The surface this antibody covered was mostly helical, with exposed hydrophobic side chains flanked by acidic ones and a basic N-terminal stretch to one side. It belonged to a toxin-antitoxin system protein from the Terrabacteria group.

The target's sequence was: MKKLISCAFNIDTACVELHFTDGSIYSINCTAVENEVADNRFQRAELDYLIYNDPLAYADLVLNGDVEAYLNAVTEYQTYEK

The starting antibody Fv was: VH: QVQLQESGPGLVKPSETLSLTCTVSGFTEEFISIHWVRQAPGKGLEWLGVIFNLGFEYYNTPFTSRLTISVDTSKNQFSLKLSSVTAADTAVYYCARTRSLALDHWGQGTLVTVSS VL: EIVLTQSPDFQSVTPKEKVTITCRASQSVRLLLHWYQQKPDQSPKLLIKHASTSVSGIPSRFSGSGSGTDFTLTINSLEAEDAATYYCQQSVNRPYTFGQGTKLEIK

Folding the sequences together gives this model.
């Protein structure tokens, strides 16, 4: 059974890439996700934060279909504060 | 509705390996992450690690040398193995699932006692 | 590792009173702070996610507030069945960590 070696953002492809022991790569197109789910600059900033600081959490949200609900919950307070 | 159930032996001898299974059912998502959390009698909750059903795994620092978390995707079974156990490893062991990064579903827990 | 410190460790309260429990993080957890209830011999149960977001099936008397490092769980008009231990937990960084717990008893 394959295991994850790394999960990181690839700036050249704009993808979060999951690299496995069998040499396979699962790529998440970050631009496509952002275009589909982000409605404002605060939500885009949150996605960027996850991509650079916690790409595993980013992948978890995207692969479970949670990303839009997550963005709406956590950016509402940031909007009120600014 | 997601259901999680821990199983395994309730008694383990010191220096041996503790082995537990979490069976997960009732989810509709293609991917799921399973966290393991333990609680020593009368104590608080301690996060042990996480595995995604694609095989992503991350261990809490004190356990990196002794803990293995794995998945059998054909059976939706997640396993925990903790080697070289001592009395300090006596605890209730939980598996739990996240949605939107919160642990929204927990198994019933299973008590493991480490005793001669 | 992010340390979460809860206050108080223990509180004995009368039904119908308002109860507040605090959680302080050693560094910012932004809004990724969650609250759990654990009754004796039971699994933890998610009460509040993302600092203040309601969870389906949880009574409206439970609410959460805060961001960054300072968080509060509030129980408005405490009920007898709320006797339990309450934990905060952060998911901004691995390892995920829990507060030490706050035990509520009913007089």
């Amino acid at each position: 059974m394959k295991k994850l070696i790394s999960c990181a953002f690839n700036i050249d492809t704009a993808c979060v890439e999951l690299h496995f022991t069998d040499g396979s790569i699962y790529s998440i197109n970050c631009t496509a996700v952002e275009n589909e789910v982000a409605d404002n600059r605060f939500q885009r900033a949150e996605l960027d934060y996850l991509i650079y600081n916690d790409p595993l959490a980013y992948a978890d949200l995207v692969l479970n279909g949670d990303v839009e609900a997550y963005l709406n919950a956590v950016t509402e307070y940031q909007t009120y504060e600014k | 509705q997601v259901q999680l159930q821990e199983s395994g032996p309730g008694l383990v001898k010191p220096s041996e390996t503790l082995s537990l299974t979490c069976t997960v059912s009732g989810f509709t998502e293609e991917f799921i992450s399973i966290h393991w959390v333990r609680q020593a009698p009368g104590k608080g909750l301690e996060w042990l690690g996480v595995i995604f059903n694609l095989g992503f795994e991350y261990y809490n620092t004190p356990f990196t040398s002794r803990l293995t978390i794995s998945v059998d995707t054909s059976k939706n079974q997640f396993s925990l193995k903790l080697s070289s156990v001592t009395a300090a490893d006596t605890a209730v062991y939980y598996c739990a699932r996240t949605r939107s990064l919160a642990l929204d579903h927990w198994g019933q827990g299973t008590l493991v006692t480490v005793s001669s | 590792e992010i340390v979460l410190t809860q206050s108080p460790d223990f509180q004995s309260v009368t039904p119908k009173e308002k109860v507040t429990i605090t959680c302080r993080a050693s560094q910012s957890v932004r809004l990724l702070l969650h609250w759990y209830q654990q009754k004796p011999d039971q699994s933890p149960k998610l009460l509040i996610k993302h600092a203040s977001t309601s969870v389906s099936g949880i009574p409206s008397r439970f609410s959460g507030s805060g961001s960054g490092t300072d968080f509060t769980l509030t129980i408005n008009s405490l009920e007898a069945e709320d006797a339990a231990t309450y934990y905060c937990q952060q998911s901004v960084n691995r390892p995920y960590t829990f507060g030490q717990g706050t035990k509520l008893e009913i007089k």

Every structure and every effect on binding here was computed, judged from a predicted interface rather than measured. Numbering runs sequentially along each chain, with no antibody scheme.

At the start, heavy-chain L101 lay against the target's A57, L61 and Y70. Around it, heavy-chain E57 and R99 formed salt bridges with target K3 and D66, and light-chain R30 and R94 with target E46 and D54. Each trial began from the best design so far, the baseline.

Trial 1 changed S to P at heavy-chain position 100 and R to K at light-chain position 94. With these changes, the binder was predicted to hold the target far less firmly. The serine's backbone had hydrogen-bonded to target D66, and the arginine had met D54 and L56. No reliable pose emerged. Proline constrains the backbone and lysine has less reach than arginine, so either could have been responsible.

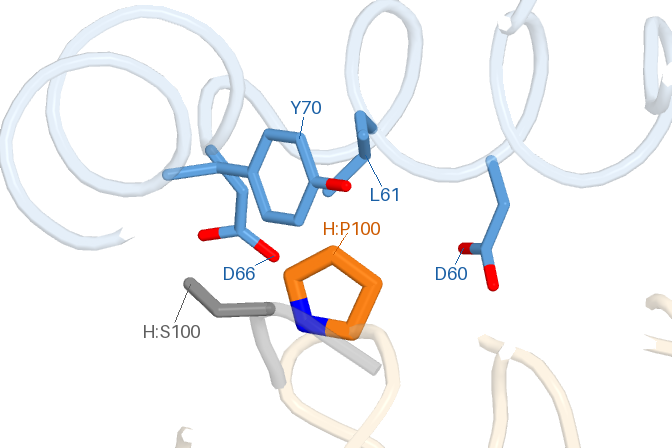
S to P at heavy-chain position 100, laid onto the earlier pose, with the old side chain gray, the new one orange, and target D60, L61, D66 and Y70 blue. Only one of the repeated predictions is pictured each time, with dashes for its possible hydrogen bonds; some don't hold up in repeat predictions, and the text doesn't count them.

In trial 2, the binder bearing F to D at heavy-chain position 52 and S to E at heavy-chain position 100 fell far below the baseline in the prediction. The phenylalanine had grazed target D60 and the serine had bonded to D66, but the variant could not be placed with confidence. Two new negative charges beside those aspartates plausibly brought repulsion.

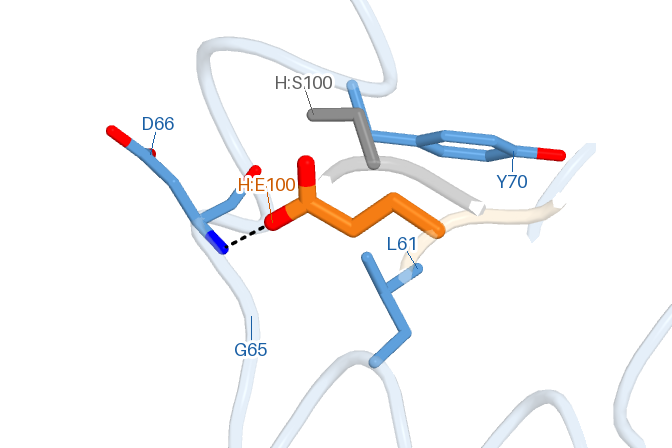
S to E at heavy-chain position 100, near target L61, G65, D66 and Y70.

Trial 3 made two heavy-chain changes, F to N at position 56 and S to G at position 100. As far as predicted binding went, the pair was very detrimental. The ring had covered target L4 and L56, the serine had bonded to D66, and now the pose was uncertain. Lost hydrophobic surface, a looser loop, or both may have been the cause.

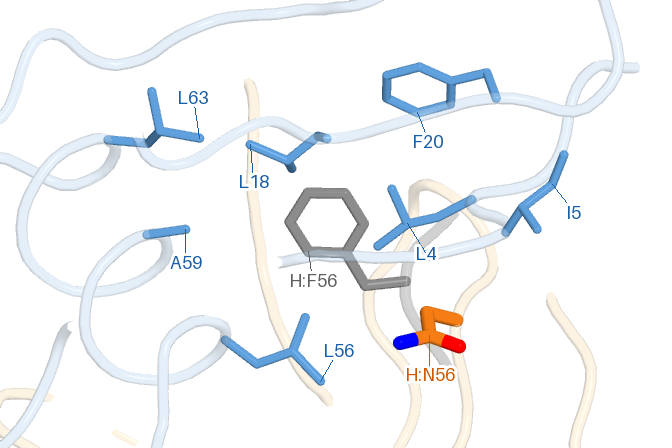
F to N at heavy-chain position 56, among target residues including L4, L18, F20 and L56.

With L to G at heavy-chain position 101, in trial 4, the modelled binder held the target less firmly. Leucine had rested on target A57, L61 and Y70, whereas the glycine variant found no convincing position. This change came alone, suggesting that the patch needed a side chain to fill it.

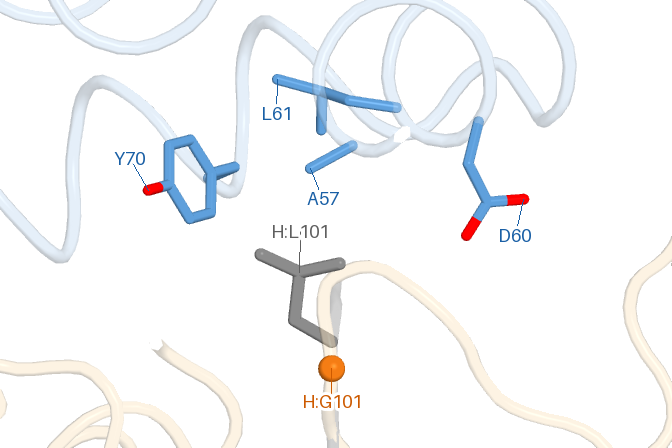
L to G at heavy-chain position 101, facing target A57, D60, L61 and Y70.

The binder in trial 5, bearing G to Y at heavy-chain position 55 and R to E at heavy-chain position 99, was predicted to perform like the baseline. Where glycine had only brushed target L4, tyrosine lay across M1, K2 and K3, and its backbone hydrogen-bonded to that of L4. Meanwhile, glutamate replaced the salt bridge to target D66 with a like charge. Gain and loss may have cancelled, and neither change was kept.

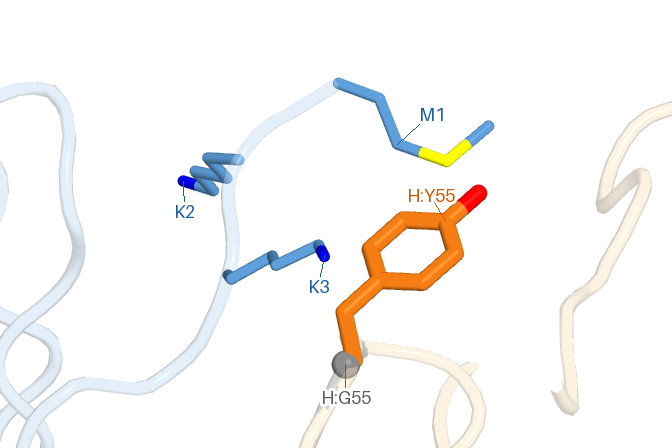
G to Y at heavy-chain position 55, beside target M1, K2 and K3.

Trial 6 changed E to H at heavy-chain position 29 and G to S at heavy-chain position 55. For computed binding, this was neutral. Histidine skimmed target N64 just as glutamate had. The new serine leaned on target K3, and heavy-chain S33 gained a hydrogen bond to target D60, but these additions apparently counted for little. The starting design remained the baseline.

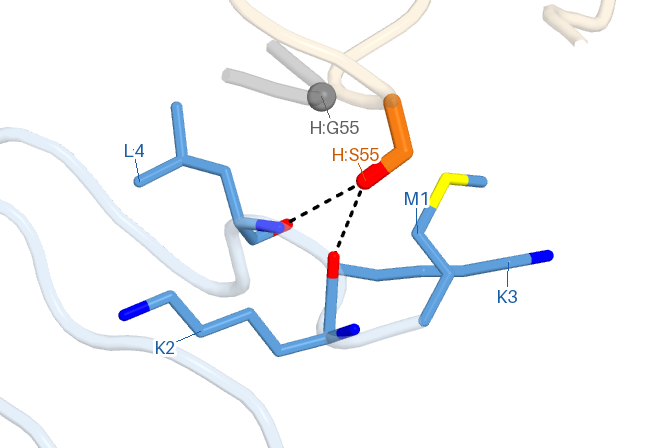
G to S at heavy-chain position 55, beside target M1 through L4.

Trial 7 changed N to T at heavy-chain position 53 and L to R at light-chain position 31. With both, the binder was expected to hold the target more firmly. Arginine kept leucine's contacts with target V74 and Y77 and added a hydrogen bond to the backbone of A73, as a long side chain with a polar tip can. Neither residue at heavy-chain position 53 made steady contact. Elsewhere, heavy-chain R99 traded its salt bridge with target D66 for contact with G65, and heavy-chain S100 now bonded to the backbone of D66. The credit could not be divided, and both changes entered the baseline.

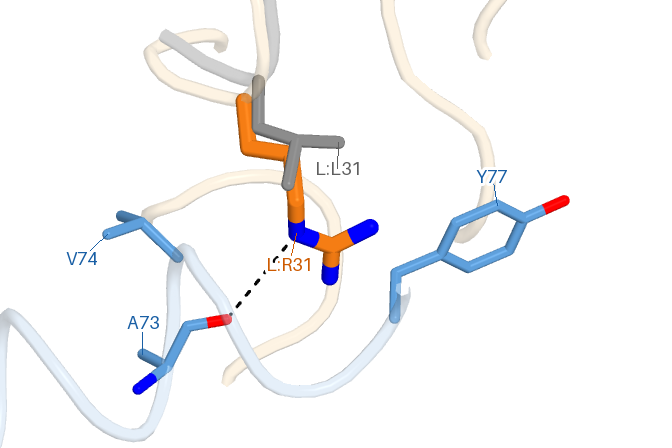
L to R at light-chain position 31, with target A73, V74 and Y77.

In trial 8, the binder bearing E to D at heavy-chain position 29 and I to L at heavy-chain position 32 underperformed the new baseline in the prediction. Both positions withdrew from target N64: the shorter aspartate hardly reached it, and leucine lost isoleucine's faint touch. The salt bridge from heavy-chain E57 to target K3 also disappeared, perhaps adding to the cost.

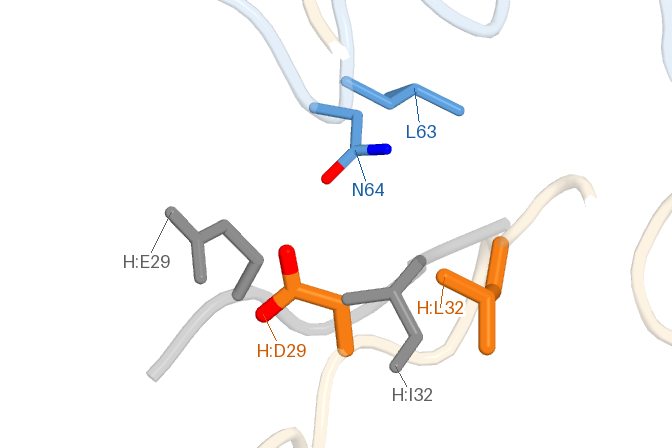
E to D at heavy-chain position 29 and I to L at heavy-chain position 32, near target L63 and N64.

Trial 9 changed L to K at heavy-chain position 54 and R to M at light-chain position 30. For modelled binding, this was strongly detrimental. Leucine had sat against target L18 and F20, while arginine had paired with E46 and lain along Y49. No dependable pose remained, possibly because one change put a charge on a hydrophobic patch and the other removed a salt bridge.

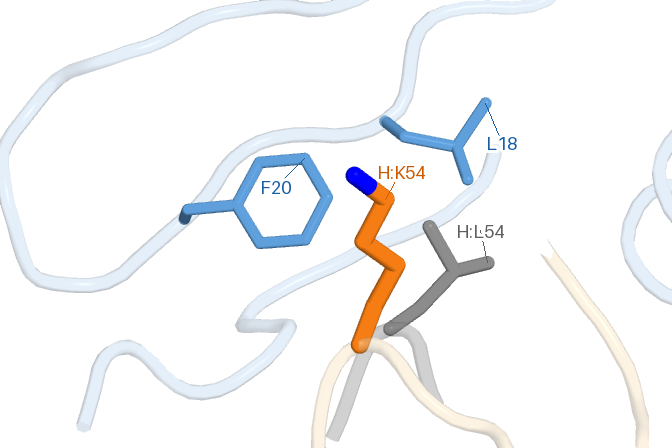
L to K at heavy-chain position 54, laid onto the earlier pose beside target L18 and F20.

With F to I at heavy-chain position 52, in trial 10, the binder was predicted to hold the target about as firmly. Isoleucine touched target L56 and D60 as phenylalanine had, so the ring seemed dispensable. Heavy-chain R99 regained its salt bridge to target D66, while light-chain R31 lost its bond to target A73. The change was not carried forward.

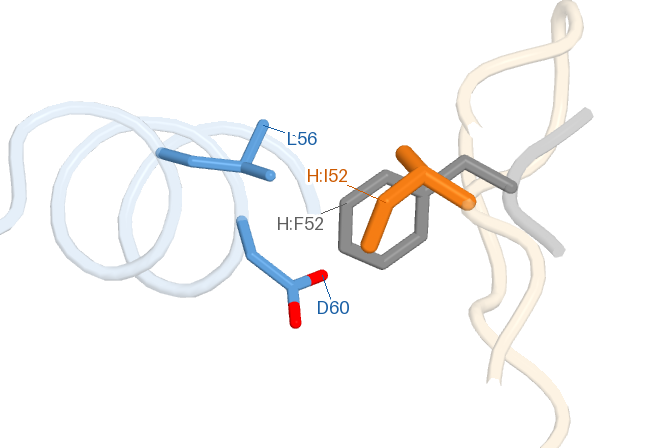
F to I at heavy-chain position 52, against target L56 and D60.

In trial 11, the binder bearing L to F at heavy-chain position 101 was computed to outperform the baseline. There, leucine had touched target A57 and Y70, and phenylalanine reached L61 as well. Together with the glycine result, this suggested that the patch rewarded hydrophobic bulk. Other contacts shifted too, including a new hydrogen bond from light-chain S67 to target Y77. The phenylalanine was kept.

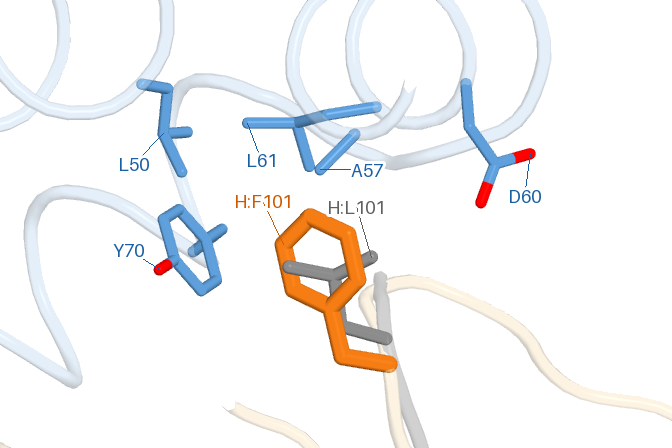
L to F at heavy-chain position 101, among target L50, A57, D60, L61 and Y70.

Trial 12 made two heavy-chain reversions, T to N at position 53 and F to L at position 101. As far as predicted binding went, they were very detrimental. Leucine reached the same three target residues as phenylalanine, so those contacts alone did not explain the drop. Asparagine lost threonine's light touch on target M1, heavy-chain V71 also left M1, and heavy-chain G55 lost a backbone bond to target L4. The loss exceeded the gain in trial 11, hinting that threonine helped position its loop.

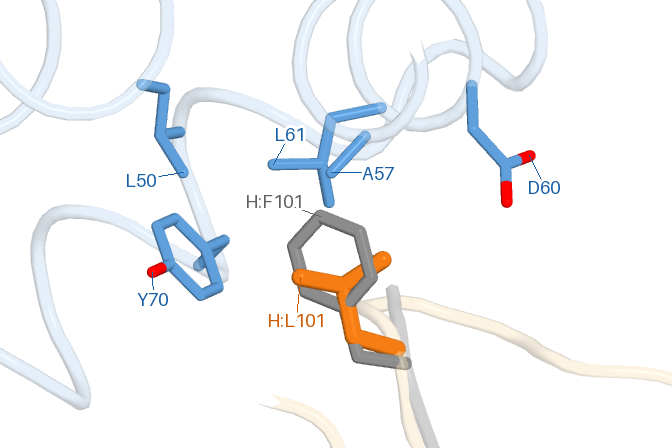
F to L at heavy-chain position 101, among target L50, A57, D60, L61 and Y70.

Trial 13 changed R to T at heavy-chain position 99 and R to I at light-chain position 30. With these, the modelled binder held the target much less firmly. The heavy-chain position made only glancing contact before and after. The light-chain position, however, gave up target E46 and Y49 for V74. The pose shifted, and polar links to target K3 and L4 were lost.

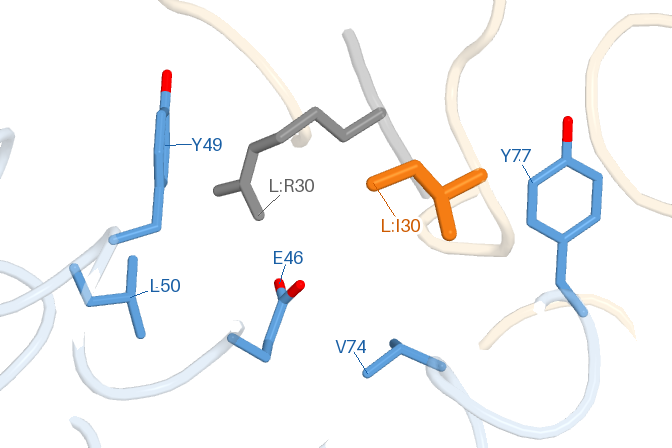
R to I at light-chain position 30, with target E46, Y49, L50, V74 and Y77.

In trial 14, the binder bearing only R to L at light-chain position 30 was predicted to underperform the baseline by a wide margin. Without the arginine against target E46 and Y49, no trustworthy pose appeared. All three hydrophobic replacements here had accompanied large losses, and this isolated one pointed to the salt bridge as a likely anchor.

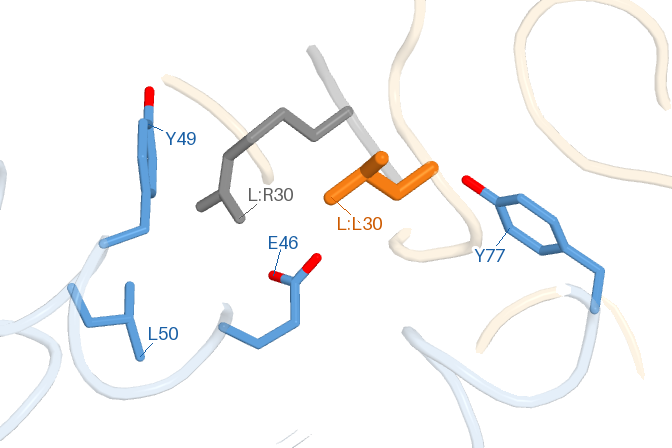
R to L at light-chain position 30, with target E46, Y49, L50 and Y77.

Trial 15 changed S to N at heavy-chain position 100 and L to F at light-chain position 33. For predicted binding, the pair was beneficial. Serine had rested on target Y70. Asparagine kept that contact, settled against D66 and hydrogen-bonded to its backbone, a plausible fit for a neutral amide beside an acid. The light-chain position made no steady contact in either form, though an indirect contribution remained possible. Both changes were kept.

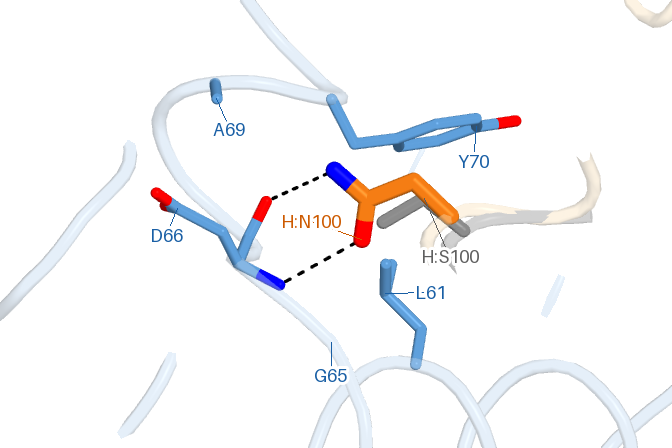
S to N at heavy-chain position 100, near target L61, G65, D66, A69 and Y70.

That design was the best overall, with a confidently modelled interface and predicted binding far better than at the start. It carried heavy-chain T53, N100 and F101 and light-chain R31 and F33.

Its sequence was: VH: QVQLQESGPGLVKPSETLSLTCTVSGFTEEFISIHWVRQAPGKGLEWLGVIFTLGFEYYNTPFTSRLTISVDTSKNQFSLKLSSVTAADTAVYYCARTRNFALDHWGQGTLVTVSS VL: EIVLTQSPDFQSVTPKEKVTITCRASQSVRRLFHWYQQKPDQSPKLLIKHASTSVSGIPSRFSGSGSGTDFTLTINSLEAEDAATYYCQQSVNRPYTFGQGTKLEIK

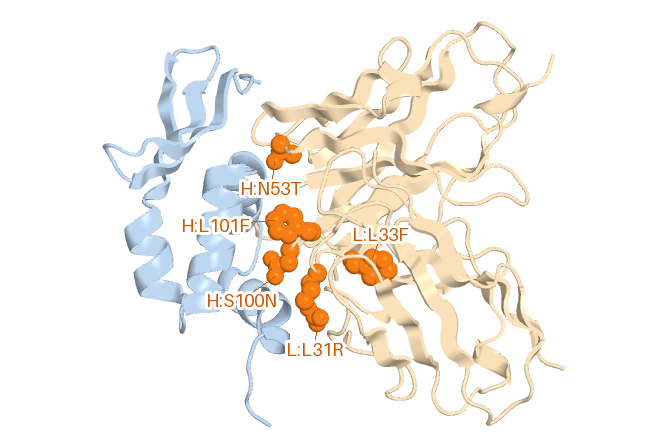
The whole final complex, with the target pale blue, the binder pale orange, and side chains that differ from the start as orange spheres.

So what did this target want? The predictions most clearly favored a large hydrophobic side chain at heavy-chain position 101, against target A57, L61 and Y70, and arginine at light-chain position 30, against target E46 and Y49. Less certainly, because the changes came in pairs, they favored a neutral hydrogen-bonding residue at heavy-chain position 100, threonine at heavy-chain position 53, hydrophobic residues at heavy-chain positions 54 and 56, and arginine at light-chain position 31. They argued against emptying heavy-chain position 101 or making light-chain position 30 hydrophobic and, more tentatively, against proline or glycine at heavy-chain position 100, a charge beside target L18 and F20, or acids facing both D60 and D66.